Researcher: The target is a putative pterin-4-alpha-carbinolamine dehydratase from Alphaproteobacteria: MAREKLGQEELKSALDALGGWTLAADGLSMQRSFVFKNFSEAFAFMTRVAMAAEQLDHHPDWSNVYKTVDVTLNTHDAGGLTELDFKLAKRINSYFGS

The starting design is a 79-residue minibinder: SDDDDIDIVLDITASEGPGPEIVIDDELRRDLEDAFDTDDPDLRRRYAAAARRALEQLRRARRRFPGRRLVITQPIRRR

This is the structural model for those sequences.
């Protein structure tokens, strides 16, 4: 299980490979805002993300206002970012742009 | 089984001021149903039922907060 906090070199490499996410100032979470054409696309996106989160048993801190979805990821028990955060973020990225 | 029921439970509030009207039509229903990409027919049927219940929650929120901008969190949980 990839629940250990990533080291700085691994974190930098993973962020570069992932694309689109911004590291928080404290380095313990990452966030991305997704903007869609309309509410229908934003809501469908949230539904896909919710299913991925259930499958991974790892859930984002997120909200939707109309066509914008704001997503923040961290692993609280690890005190930072883990491979689970990046696995979920990669799936989230794949649902955006399709 | 009831233990495996999946539901979309929306935590919907309204922000200050007016907001765009959310259109709840067949396109939204189709998009939501297509978001549950599975080839298990029993699971797909349960997702479709969950999608219909989620749309009813959106309709109720629109009536409760007419003309208001809606804020949605926690879109899915199990019963």

Where do they meet?

Modeller: The binder's two helices cover a largely hydrophobic helical face of the target that includes Phe39, Phe43, Thr47 and Met51, with Ser40 and Arg48 offering polar partners. The binder's second strand runs alongside target residues Trp62 to Val65. All structures and all effects on binding described here are computed rather than measured.

Researcher: What does Arg69Tyr do, in the loop before the second strand?

Modeller: Predicted binding is about the same. Arginine rests against target Val65, and tyrosine reaches target Tyr66 as well, but the added aromatic contact brings no clear benefit. The starting sequence remains the working design.

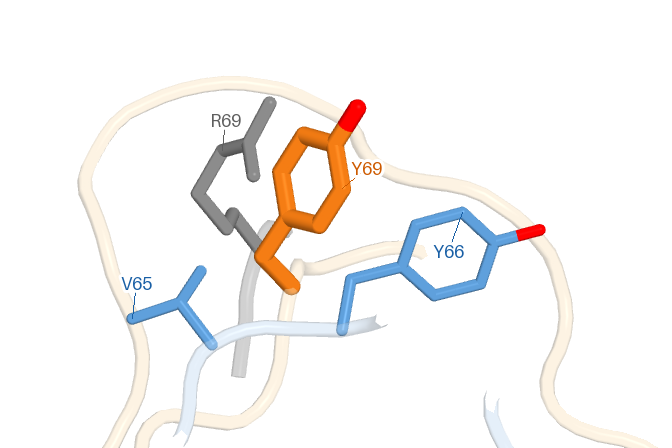
Arg69Tyr is shown with the old side chain in gray, the new one in orange, and target Val65 and Tyr66 in blue. The close-ups each come from a single predicted structure, whose polar contacts are dashed; the discussion ignores those that don't recur across predictions.

Researcher: And Ile72Leu, within that strand?

Modeller: The calculation disfavors it, so isoleucine stays. Ile72 lies against target Phe39 and forms a backbone hydrogen bond with target Asn64, whereas the variant cannot be placed reliably. Isoleucine's branching near the backbone suits strands and may help hold this pairing.

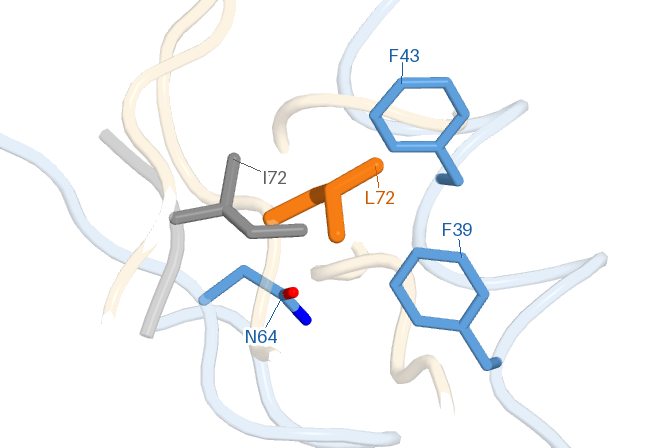
Ile72Leu is overlaid on the earlier design's pose, beside target Phe39, Phe43 and Asn64.

Researcher: What about Asp31Thr in the first helix, together with Arg69Pro?

Modeller: The calculation is indifferent, and neither is kept. Threonine trades aspartate's hydrogen bond to target Ser40 for packing against Ser40 and Glu41, while proline gives up target Val65. Arginine seems dispensable at binder position 69.

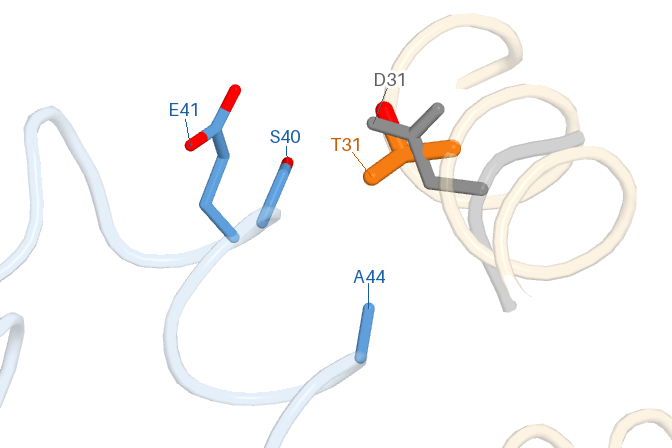
Asp31Thr appears with target Ser40, Glu41 and Ala44.

Researcher: How does Arg78Ser fare, near the binder's end?

Modeller: It leaves predicted binding essentially unchanged and is not adopted. The salt bridge to target Glu54 disappears, while binder Ile8 gains contact with target Thr47 and Ala50, perhaps compensating.

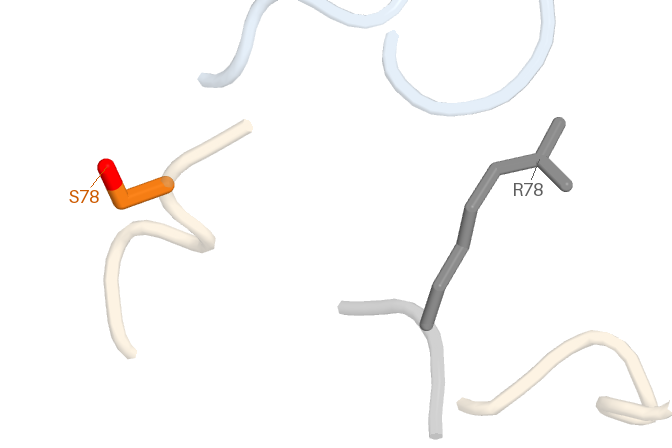
Arg78Ser is shown with the old binder overlaid on the new pose.

Researcher: What happens with Glu27Asp and Asp31Asn, both in the first helix?

Modeller: This variant is predicted to bind better and becomes the working design. Position 27 only grazes target Ser40 before and after. Asn31 keeps a hydrogen bond to that serine and adds one to its backbone. An amide can donate hydrogen bonds as well as accept them, which may explain the gain, though the two edits are not tested separately.

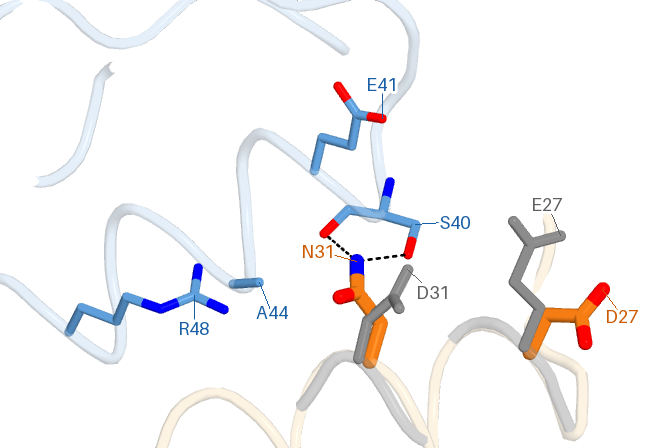
Asp31Asn and Glu27Asp are shown near target Ser40, Glu41, Ala44 and Arg48.

Researcher: And Val71Ser with Ile76Val, in the second strand?

Modeller: Predicted binding is worse, so both are dropped. Serine loses valine's packing against target Val65, and the shorter residue at 76 no longer holds contact with target Ala50. Each edit removes hydrophobic surface, and either could be responsible.

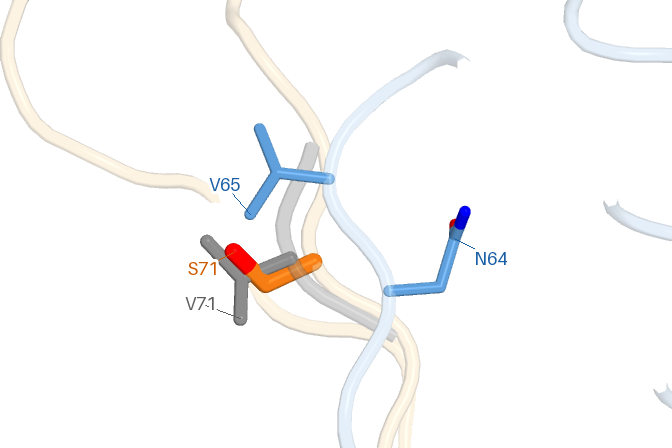
Val71Ser appears beside target Asn64 and Val65.

Researcher: What about Asn31Tyr with Leu70Pro?

Modeller: The pair is strongly disfavored and is discarded. No dependable binding arrangement emerges. Tyrosine removes the amide that bonds to target Ser40. Leu70 hardly touches the target, but proline lacks a backbone hydrogen bond donor and could distort the second strand. The blame cannot be assigned to just one.

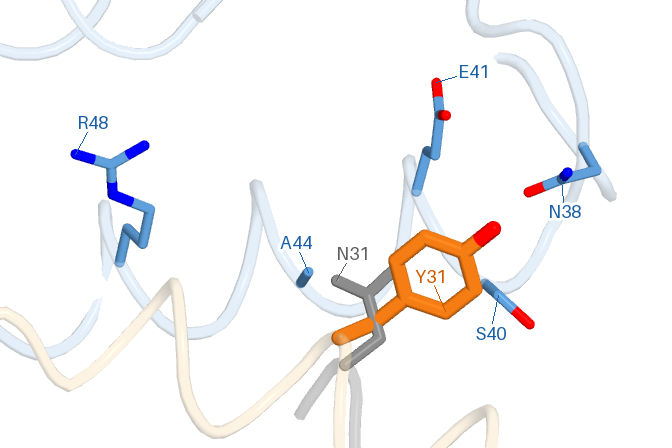
Asn31Tyr is shown among target Asn38, Ser40, Glu41, Ala44 and Arg48.

Researcher: How about Arg77Thr, farther along that strand?

Modeller: It makes no real difference to predicted binding. Threonine sits against target Glu54, which arginine only brushes, but the working design keeps Arg77.

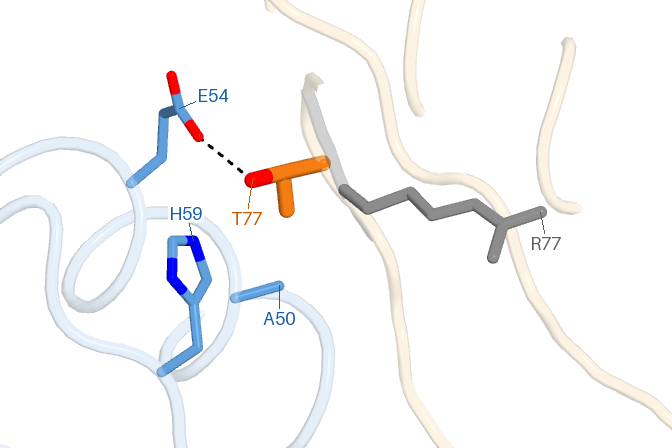
Arg77Thr appears with target Ala50, Glu54 and His59.

Researcher: And Pro75Ser, in the same strand?

Modeller: The calculation strongly favors it, and it joins the working design. Proline packs against target Met46 and Trp62, whereas serine merely skims target Ala50. The new contacts come from its neighbor, binder Gln74, which now meets target Met46 and hydrogen bonds to target Thr47 and the backbone of Phe43. Removing proline's ring plausibly frees the strand to bring that glutamine into place.

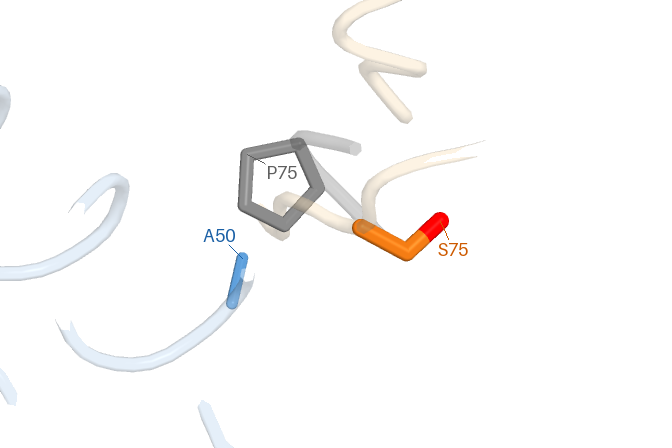
Pro75Ser is shown near target Ala50, with the old binder overlaid on the new pose.

Researcher: What do Leu32Tyr in the first helix and Ile76Tyr in the second strand do together?

Modeller: They are predicted to bind about as well as the working design, and are not carried forward. Tyr32 covers target Phe43 and Thr47 as leucine does. Tyr76 retains target Ala50 and Met51 and adds Glu54. There appears to be room for both rings, without a net advantage.

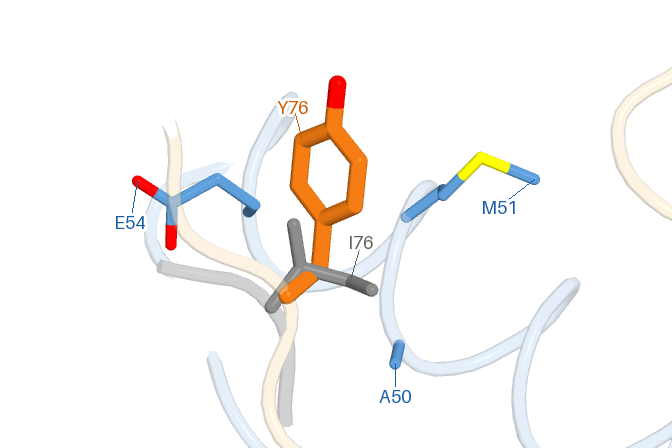
Ile76Tyr appears beside target Ala50, Met51 and Glu54.

Researcher: What about Gln74Trp?

Modeller: That variant is predicted to bind far worse, so glutamine stays. Tryptophan contacts target Phe43, Met46, Thr47 and Trp62, but the hydrogen bonds to Phe43 and Thr47 vanish, along with a backbone bond to Trp62. Even in these hydrophobic surroundings, packing apparently cannot replace that polar network.

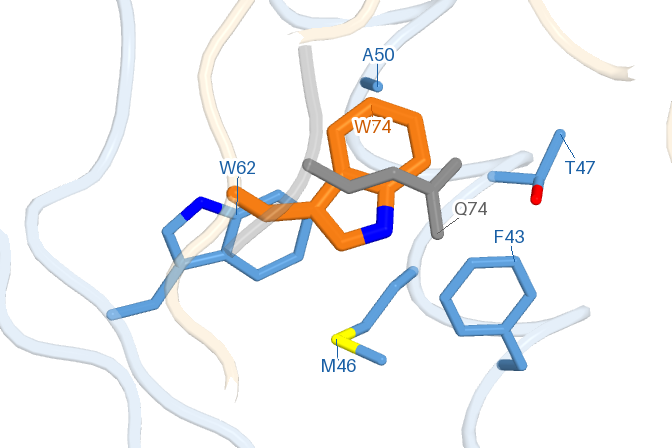
Gln74Trp is shown among target Phe43, Met46, Thr47, Ala50 and Trp62.

Researcher: And Asn31Phe with Ala35Gly, in the first helix?

Modeller: The calculation heavily disfavors them, and neither is retained. Phenylalanine abandons the hydrogen bond to target Ser40 and lies against Ala44, Thr47 and Arg48. Glycine exchanges alanine's packing against target Thr47 and Arg48 for a backbone hydrogen bond to Arg48. Binder Leu32 and Leu58 also lose target Phe43, suggesting a shifted fit. The ring's bulk, glycine's tendency to loosen helices, or both could be the cause.

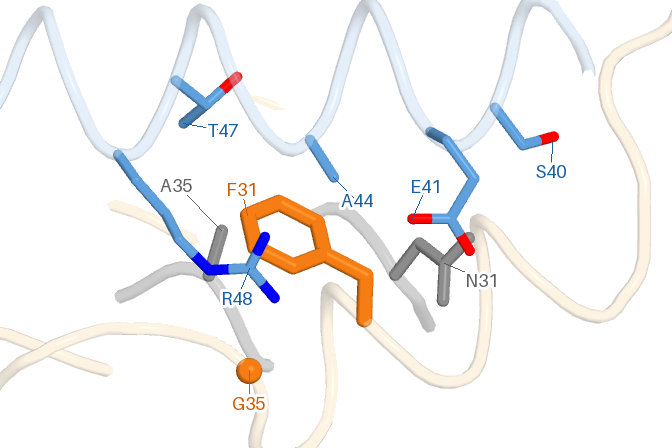
Asn31Phe and Ala35Gly appear with target Ser40, Glu41, Ala44, Thr47 and Arg48.

Researcher: How does Asp34Tyr fare, in the same helix?

Modeller: Predicted binding is much worse, and the edit is dropped. Aspartate has only glancing contact with target Arg48, and the variant has no trustworthy placement, so the contacts do not explain the loss. Losing a negative charge near that arginine is one possibility.

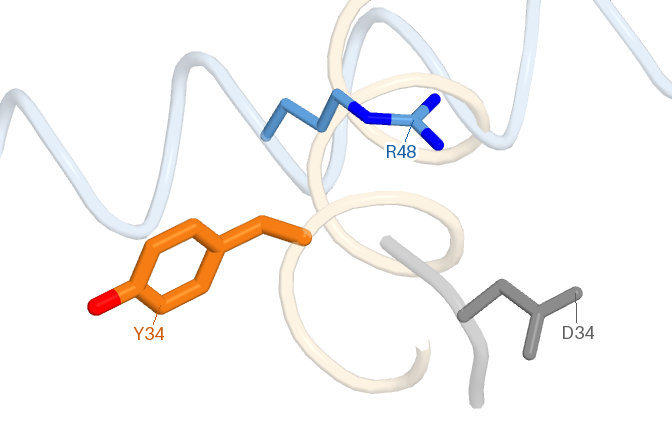
Asp34Tyr is overlaid on the earlier design's pose, near target Arg48.

Researcher: What about Ile22Arg, in the loop before that helix?

Modeller: It is predicted to bind worse, so Ile22 remains. Both side chains touch target Phe39, but a compact hydrophobic group probably suits that ring better than a long, charged one.

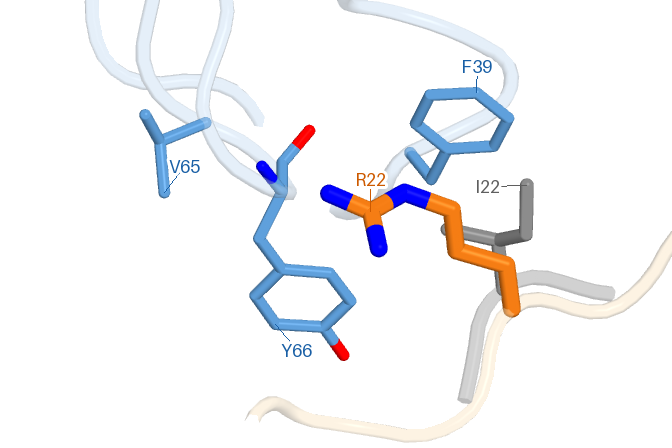
Ile22Arg is shown with target Phe39, Val65 and Tyr66.

Researcher: And Leu28Phe, in the first helix?

Modeller: This edit is favored by the calculation and enters the working design. Like leucine, phenylalanine contacts target Phe39, Ser40 and Phe43, and its larger ring may fill that aromatic patch more fully. Binder Ile22 also picks up target Tyr66, and binder Asn31 recovers a hydrogen bond to the backbone of target Ser40 that comes and goes between variants.

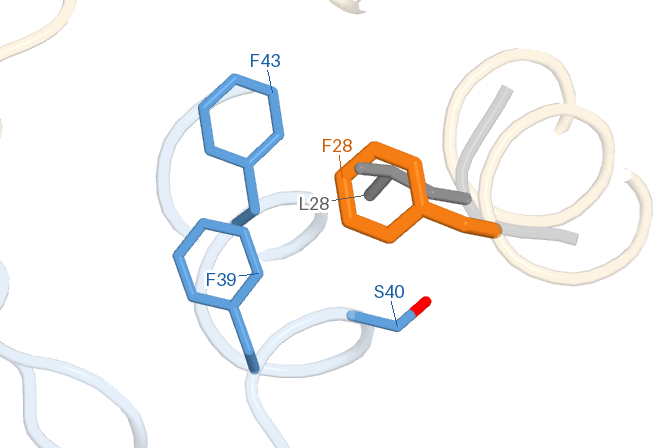
Leu28Phe appears beside target Phe39, Ser40 and Phe43.

Researcher: What does Val71Gln do, in the second strand?

Modeller: Predicted binding falls sharply, and valine is kept. Glutamine still touches target Val65, although binder Gln74 loses its packing against target Thr47. That small change hardly explains so large an effect. Together with the earlier serine variant, it suggests that position 71 needs a hydrophobic, strand-favoring residue.

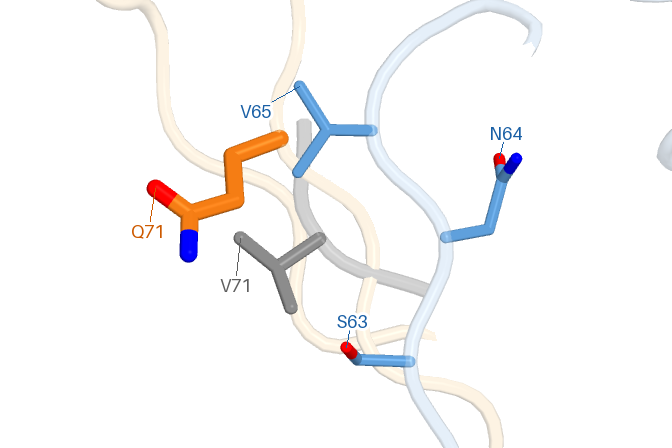
Val71Gln is shown next to target Ser63, Asn64 and Val65.

Researcher: And Tyr47Ala, in the binder's second helix?

Modeller: The calculation rates it about level, and the working design is unchanged. Alanine loses tyrosine's contact with target Met51, which therefore seems to contribute little.

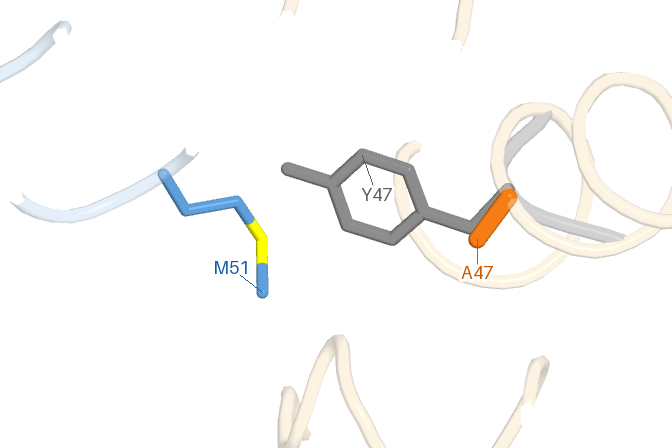
Tyr47Ala appears near target Met51.

Researcher: Which design comes out best overall?

Modeller: The one carrying Glu27Asp, Leu28Phe, Asp31Asn and Pro75Ser. It is predicted to bind far better than the start, with a confidently modelled interface. Its sequence is: SDDDDIDIVLDITASEGPGPEIVIDDDFRRNLEDAFDTDDPDLRRRYAAAARRALEQLRRARRRFPGRRLVITQSIRRR

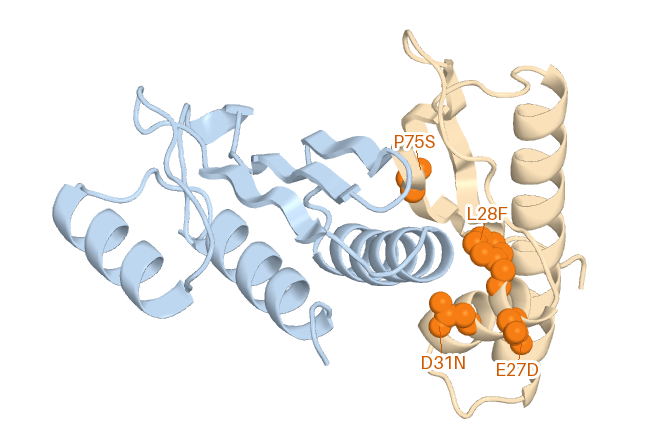
The final complex is shown with the target in pale blue, the binder in pale orange, and side chains that differ from the start as orange spheres.

Researcher: What does this target want from a binder?

Modeller: The predictions favor hydrophobic cover over target Phe39 and Phe43, supplied by binder Ile22, Phe28, Leu32, Leu58 and Ile72. They also favor well-placed amides: binder Asn31 beside target Ser40, and binder Gln74 bonding to target Thr47 and the Phe43 backbone. In the binder's pairing strand, they prefer valine at 71, isoleucine at 72 and serine over proline at 75.

Binder positions 47, 69, 77 and 78 tolerate the replacements tried. The calculation disfavors arginine at 22, tyrosine at 34, polar residues at 71, leucine at 72 and tryptophan at 74. Aromatic rings at 31 also look unsuitable, though that evidence comes only from paired edits.